A phenylalanine flanked by acidic residues marks the site, which lies mostly along a helix near the C-terminus of the target, a PemK-like protein from Pseudomonadota.

Target sequence: MYIPERGDIIHLQFDPASGQEMKGNHFALVVSSKSFNQRGLAFVCPISQGVHSRSFGTVVSLMGTGLHTQGAVHCHQLKSLDWKIRQAKCKEQVPDFIVEDVLLRIEAILSD

Starting antibody Fv: VH: QVQLQESGPGLVKPSQTLSLTCSFSGFSLANTLRRNGWIRQPSGKGLEWLAYILVFDRLDYNPSLKSRLTISKDTSKNQVSLKITSVTAADTAVYFCARAYLLFAAYWGQGTLVTVSS VL: DIQMTQSTSSLSASVGDRVTITCRASQRFSIYFAWYQQKPGKAVKLLIYEISDLHSGVPSRFSGSGSGTDYTLTISSLQQEDFATYFCQQLEGYTRTFGQGTKLEIK

The predicted pose of the binder on its target:
Amino acid sequence: MYIPERGDIIHLQFDPASGQEMKGNHFALVVSSKSFNQRGLAFVCPISQGVHSRSFGTVVSLMGTGLHTQGAVHCHQLKSLDWKIRQAKCKEQVPDFIVEDVLLRIEAILSD
Amino acid sequence: QVQLQESGPGLVKPSQTLSLTCSFSGFSLANTLRRNGWIRQPSGKGLEWLAYILVFDRLDYNPSLKSRLTISKDTSKNQVSLKITSVTAADTAVYFCARAYLLFAAYWGQGTLVTVSS
Amino acid sequence: DIQMTQSTSSLSASVGDRVTITCRASQRFSIYFAWYQQKPGKAVKLLIYEISDLHSGVPSRFSGSGSGTDYTLTISSLQQEDFATYFCQQLEGYTRTFGQGTKLEIK
Repeated sequence: MYIPERGDIIHLQFDPASGQEMKGNHFALVVSSKSFNQRGLAFVCPISQGVHSRSFGTVVSLMGTGLHTQGAVHCHQLKSLDWKIRQAKCKEQVPDFIVEDVLLRIEAILSD
Repeated sequence: QVQLQESGPGLVKPSQTLSLTCSFSGFSLANTLRRNGWIRQPSGKGLEWLAYILVFDRLDYNPSLKSRLTISKDTSKNQVSLKITSVTAADTAVYFCARAYLLFAAYWGQGTLVTVSS
Repeated sequence: DIQMTQSTSSLSASVGDRVTITCRASQRFSIYFAWYQQKPGKAVKLLIYEISDLHSGVPSRFSGSGSGTDYTLTISSLQQEDFATYFCQQLEGYTRTFGQGTKLEIK
């Protein structure tokens, strides 16, 4: 049984009614640990291919990383979700640098 | 407000180990995800990044110096330390500790000069 | 590794001048780029991060711009306290390369 791990890009069965900002995108970056996630919930940041201003300061681009997943991680749209019901499947893992950048932006939103 | 203060030996003989300590105030090392680390500046030269302690205590070293560097933290004293082994005259520099905002060194100490001389 | 070149090592200007300091990267498209201010005996200050974003407490007379390999720091009306050495920095992955610095001096 797959259990999401921090740094995984996962594909989800996304409910459009609750994810309005992320319509048509079923990918997310897992930011919570595997030990937390195995209990059935995970904290994730949605990934979108839409154009978003870099000056917004809460988006981390996946451009130039060599990943198959395109777009950007929306750090300000941090969500808790049931990954089992949403049938999460791992697509690929991001480099550690991307995970750290996302975590630092979440921390900045919460602390600064 | 965030403040950083370097402490170092001033003078170190070649082949010895250089030890530096940075004391932090205005935040707790136990309660931060932000990077803390070290940058140096040899006389009349540019800045050279040395090491950071990252989220979850992962260590990030300048690859060209990695074999000689050890960074550590002491959360009870709110301090970060750096050791450089087998020093030479090329290690003579002003050493700064730093704390990041995002990936960039936002807060720096005033620096401490370390001279490697016989 | 990425090299950061600040072709001007020293620049003279007067209070009130508009000043531009340049930095060139050796072929990058990364967005992780910063400017720093260094004065003797003082802590280095982050001015601009991510090309154009002002760090907290930095006066609005400072601005950053650039794309591709060419980046600039602009001071729109130079003040007495702005005489300092300015360093650029570009980051890719886990490497962090600084430019050599540009010293801004009183004319």

Every structure and outcome here comes from comparing computed models, not from measurement. Binder residues carry H: (heavy chain) or L: (light chain), target residues have no prefix, and numbering is sequential along each chain. Each design makes one substitution in the reference, the best design so far.

## Design 1: L:F29Y

L:Phe29 lies in CDR-L1, with unknown contacts because the starting antibody cannot be placed reliably. With an added hydroxyl, the design is predicted to bind more weakly. Its placement is also uncertain, leaving the result unexplained.

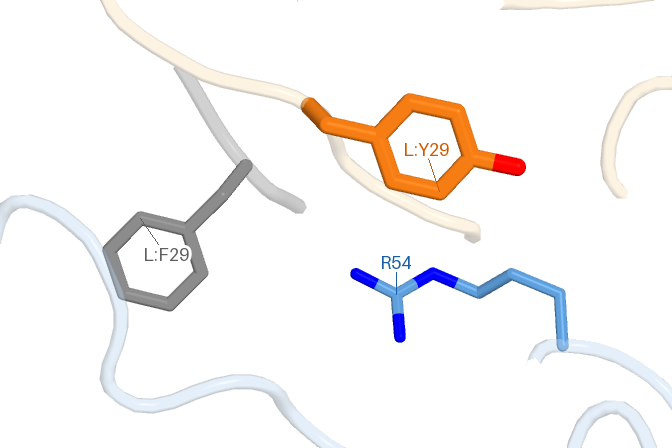
L:F29Y near Arg54, with the old binder laid onto the new pose, the old side chain gray, the new one orange and the target blue. Only one of the repeated predictions is pictured each time, with dashes for its possible hydrogen bonds; the text goes by what most predictions agree on, which may be fewer bonds.

## Design 2: H:R58K

H:Arg58, in CDR-H2, likewise has no assignable partner. The lysine version is predicted to bind more tightly and becomes the reference. H:Lys58 forms a salt bridge with Asp96; since both residues are positive, the gain probably reflects shape or reach.

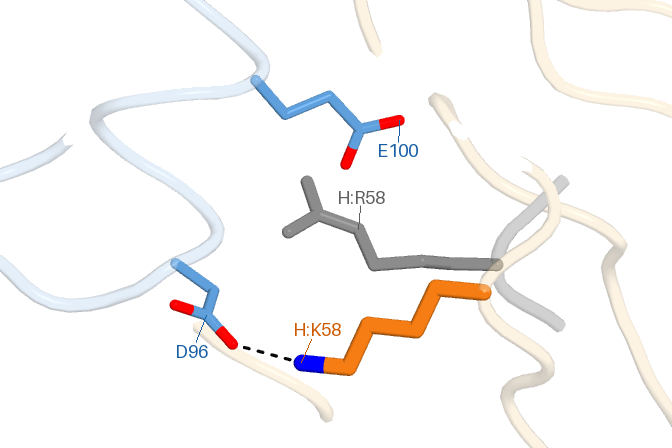
H:R58K beside Asp96 and Glu100.

## Design 3: H:L103K

Lysine replaces H:Leu103 of CDR-H3, which rests against Glu100 and Asp101. Predicted binding is weaker, so leucine stays. No dependable pose emerges, suggesting that nearby acids alone do not make a position suitable for a positive charge.

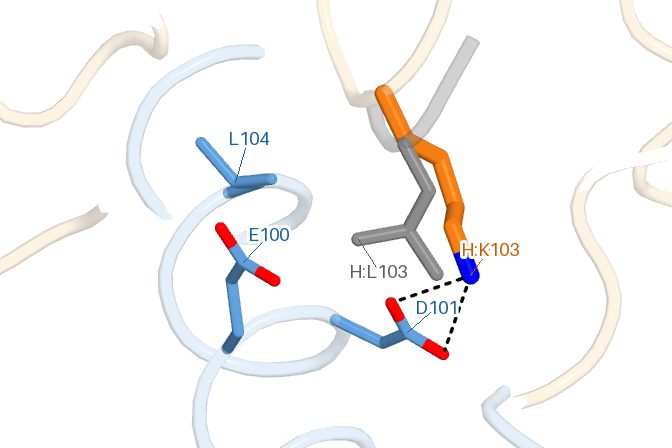
H:L103K with Glu100, Asp101 and Leu104.

## Design 4: L:E50Y

L:Glu50, in CDR-L2, pairs with Arg105 but sits near the similarly charged Asp101. With tyrosine, predicted binding is about unchanged, and the reference stands. The new residue hydrogen-bonds to both and lies against Arg105, perhaps offsetting the lost salt bridge.

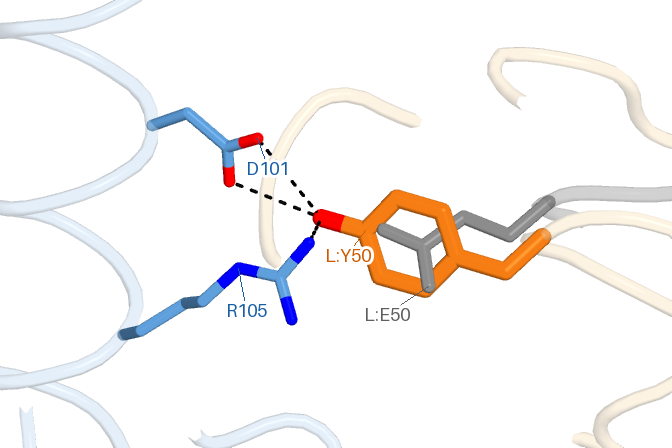
L:E50Y beside Asp101 and Arg105.

## Design 5: H:R35Q

H:Arg35, in CDR-H1, leans on Glu100 and forms a salt bridge with it. The glutamine design is predicted to bind more tightly and is carried forward. H:Gln35 only grazes Leu104, but H:Val55 and H:Leu103 now pack there, the latter leaving Glu100. L:Glu50 also gains a salt bridge with Arg54 and escapes Asp101. The smaller residue may let the whole interface settle better.

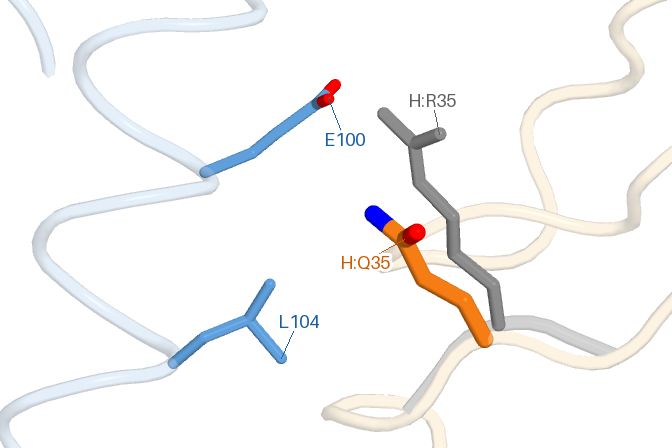
H:R35Q with Glu100 and Leu104.

## Design 6: H:L103V

H:Leu103, now against Asp101 and Leu104, is shortened to valine. Predicted binding tightens, making this the reference. Valine just brushes Leu104, while L:Ile31 and L:Glu50 lose Arg54. These contacts do not explain the gain.

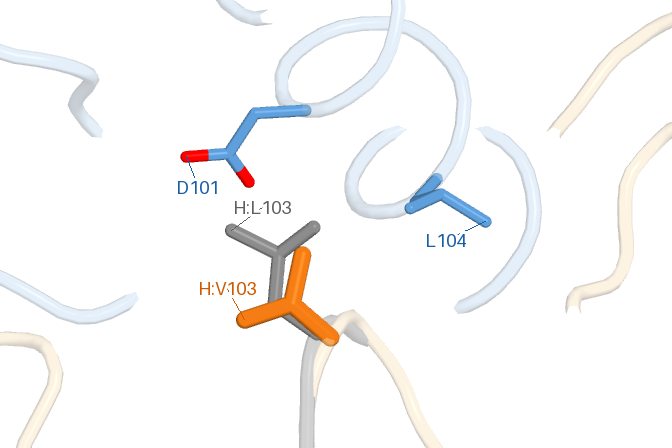
H:L103V near Asp101 and Leu104.

## Design 7: H:F56P

H:Phe56, in CDR-H2, lies against the target's Arg6 and Leu103. The proline design is predicted to bind far more weakly. It cannot be placed with confidence, plausibly because proline removes the aromatic surface and constrains the loop's backbone.

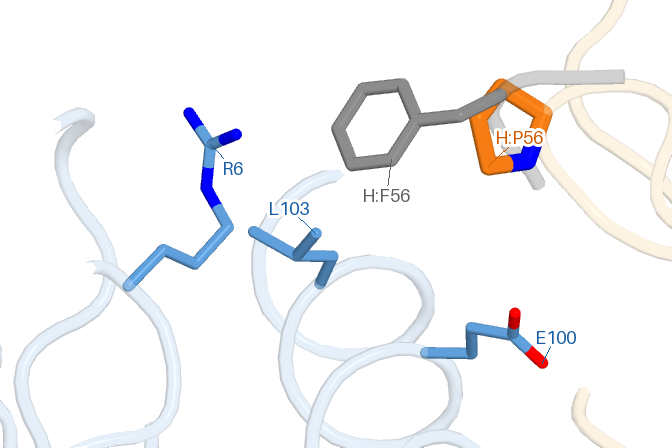
H:F56P with the target's Arg6, Glu100 and Leu103.

## Design 8: H:K58E

This substitution reverses the charge of H:Lys58, which by now bridges to both Asp96 and Glu100. Much weaker binding is predicted. The pose is unresolved, and repulsion from the two acids is the likely cause.

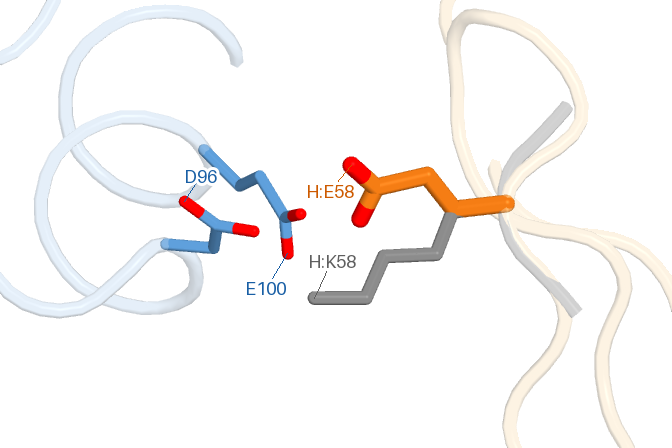
H:K58E laid onto the reference pose, beside Asp96 and Glu100.

## Design 9: L:E50Y

Tyrosine again replaces L:Glu50, whose partner is now Arg105 alone. This time the design is predicted to bind far more weakly. Tyrosine makes the same contacts as in design 4, but L:Tyr94 loses Glu100, while H:Gln35 and H:Val55 gain hydrogen bonds to it and H:Val103 meets Asp101. Perhaps, with no Asp101 repulsion left to relieve, losing the salt bridge costs more. A substitution's effect depends on its background.

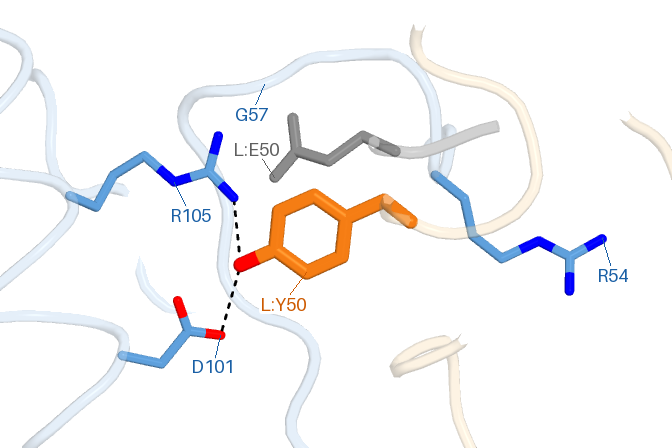
L:E50Y among Arg54, Gly57, Asp101 and Arg105.

## Design 10: H:L33R

H:Leu33, in CDR-H1, rests on Glu107. With arginine, predicted binding is far weaker, and the pose becomes uncertain. Although the charges are complementary, the position may need compact nonpolar packing.

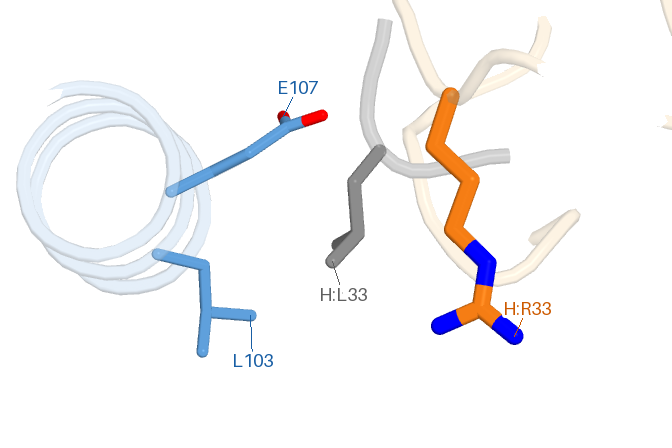
H:L33R near the target's Leu103 and Glu107.

## Design 11: H:R34E

The neighbouring H:Arg34 forms a salt bridge with Glu107. Glutamate here is predicted to weaken binding greatly. No reliable placement remains, consistent with an attraction turned into a repulsion.

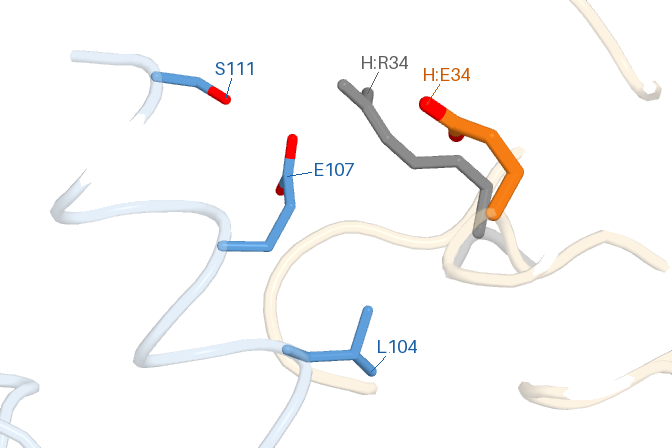
H:R34E with Leu104, Glu107 and Ser111.

## Design 12: L:E50N

L:Glu50, still paired with Arg105, becomes a shorter, neutral asparagine. The design is predicted to bind more weakly. Asparagine touches the target's Phe56 and H:Val103 reaches Asp101, but these contacts apparently fail to replace the salt bridge.

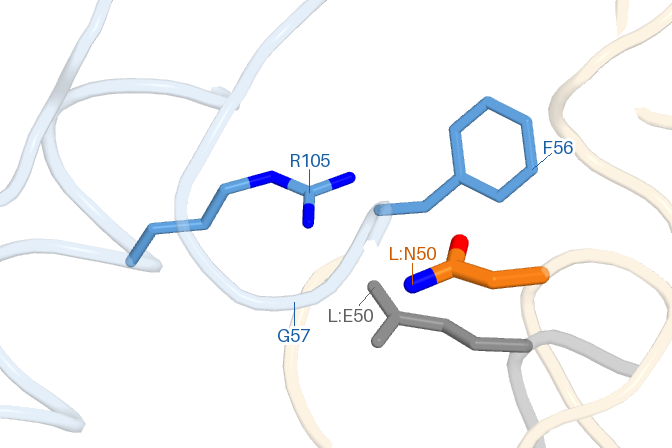
L:E50N with the target's Phe56, Gly57 and Arg105.

## Design 13: H:F56R

Arginine takes the place of H:Phe56, the ring against Arg6 and Leu103. The prediction is for much weaker binding. The new residue touches Arg6, bringing like charges together, and leaves Leu103. L:Tyr94 loses its hydrogen bonds, although H:Gln35 and H:Leu54 gain contact with Glu100. Together with design 7, this suggests a need for a large nonpolar side chain.

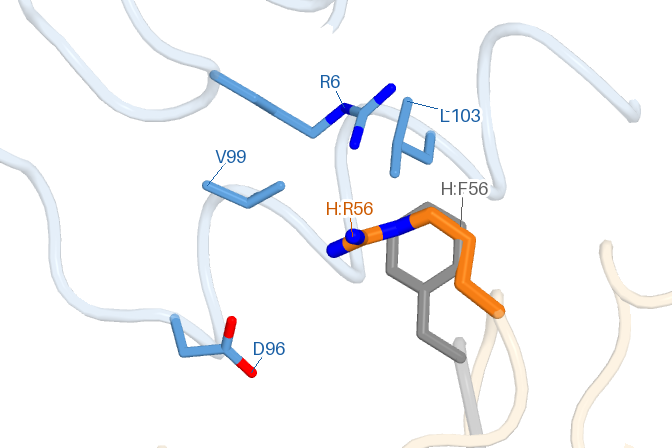
H:F56R among the target's Arg6, Asp96, Val99 and Leu103.

## Design 14: H:L102D

H:Leu102, in CDR-H3, nestles against Leu104 and Arg105. With aspartate, the antibody is predicted to bind far more weakly and lacks a trustworthy pose. Burying a charge beside Leu104 probably costs more than Arg105 could repay.

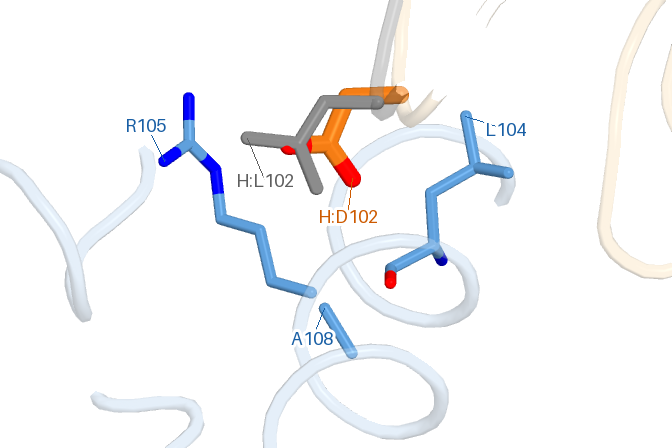
H:L102D laid onto the reference pose, with Leu104, Arg105 and Ala108.

## Design 15: L:Y94K

L:Tyr94, in CDR-L3, packs against Phe97 and Glu100, hydrogen-bonding to Glu100 and the Phe97 backbone. Lysine weakens predicted binding sharply. It finds no stable partner, and new Glu100 contacts from H:Gln35, H:Leu54 and H:Val55 seem unable to compensate for the missing ring.

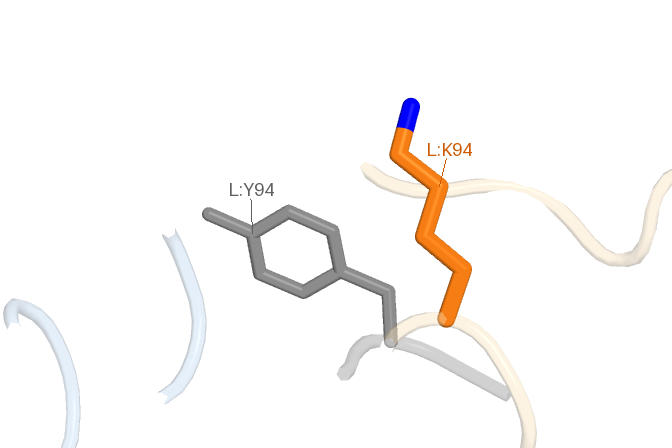
L:Y94K with the old binder laid onto the new pose and no target residue close enough to draw.

## Design 16: L:Y94F

L:Tyr94, against Phe97 and Glu100, now loses only its hydroxyl. This design is predicted to bind more tightly and becomes the reference. The ring contacts Asp96, Phe97 and Glu100. Elsewhere, H:Gln35 hydrogen-bonds to Glu100, H:Leu54 rests on it, and H:Arg34 adds packing with Glu107. Read alongside design 15, this suggests that the ring matters and the hydroxyl is dispensable.

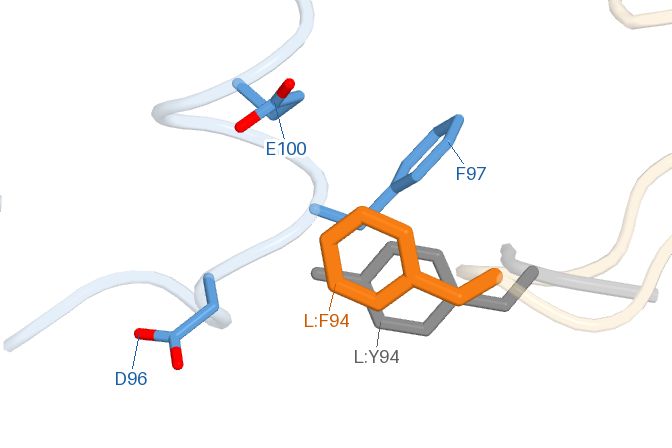
L:Y94F with Asp96, Phe97 and Glu100.

## Design 17: H:L54D

Aspartate replaces H:Leu54 of CDR-H2, which lies against Glu100. Binding is predicted to be far weaker, with no well-defined pose. The likely reason is that a packing contact gives way to adjacent negative charges.

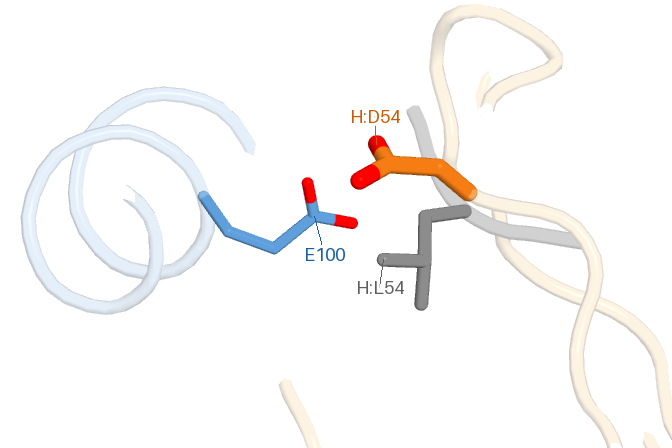
H:L54D laid onto the reference pose, beside Glu100.

## What the target wants

Design 16 ranks highest, carrying H:R35Q, H:R58K, H:L103V and L:Y94F. It is predicted to bind far more tightly than the start, with moderate confidence in the modelled interface.

Its sequence: VH: QVQLQESGPGLVKPSQTLSLTCSFSGFSLANTLRQNGWIRQPSGKGLEWLAYILVFDKLDYNPSLKSRLTISKDTSKNQVSLKITSVTAADTAVYFCARAYLVFAAYWGQGTLVTVSS VL: DIQMTQSTSSLSASVGDRVTITCRASQRFSIYFAWYQQKPGKAVKLLIYEISDLHSGVPSRFSGSGSGTDYTLTISSLQQEDFATYFCQQLEGFTRTFGQGTKLEIK

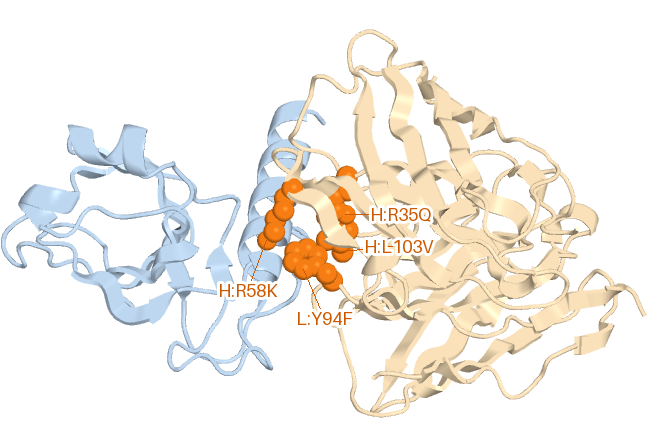
The final complex, with the target pale blue, the binder pale orange and side chains that differ from the start as orange spheres.

The predictions favor nonpolar packing along the helix: H:Leu54 on Glu100, H:Phe56 on Leu103 and the loop residue Arg6, H:Leu102 on Leu104 and Arg105, H:Leu33 on Glu107, and L:Phe94 on Phe97. H:Val55 and L:Tyr32 also pack and hydrogen-bond there, though neither is varied. Among the residues compared, the smaller H:Val103 and H:Gln35 are preferred, ending up against Phe97 and Glu100 respectively.

Charge is favored in specific pairs: H:Lys58 with Asp96, H:Arg34 with Glu107, and L:Glu50 with Arg105. The models argue against breaking these pairs, putting proline in place of H:Phe56, or swapping packing residues for charged ones, even where an opposite charge lies nearby.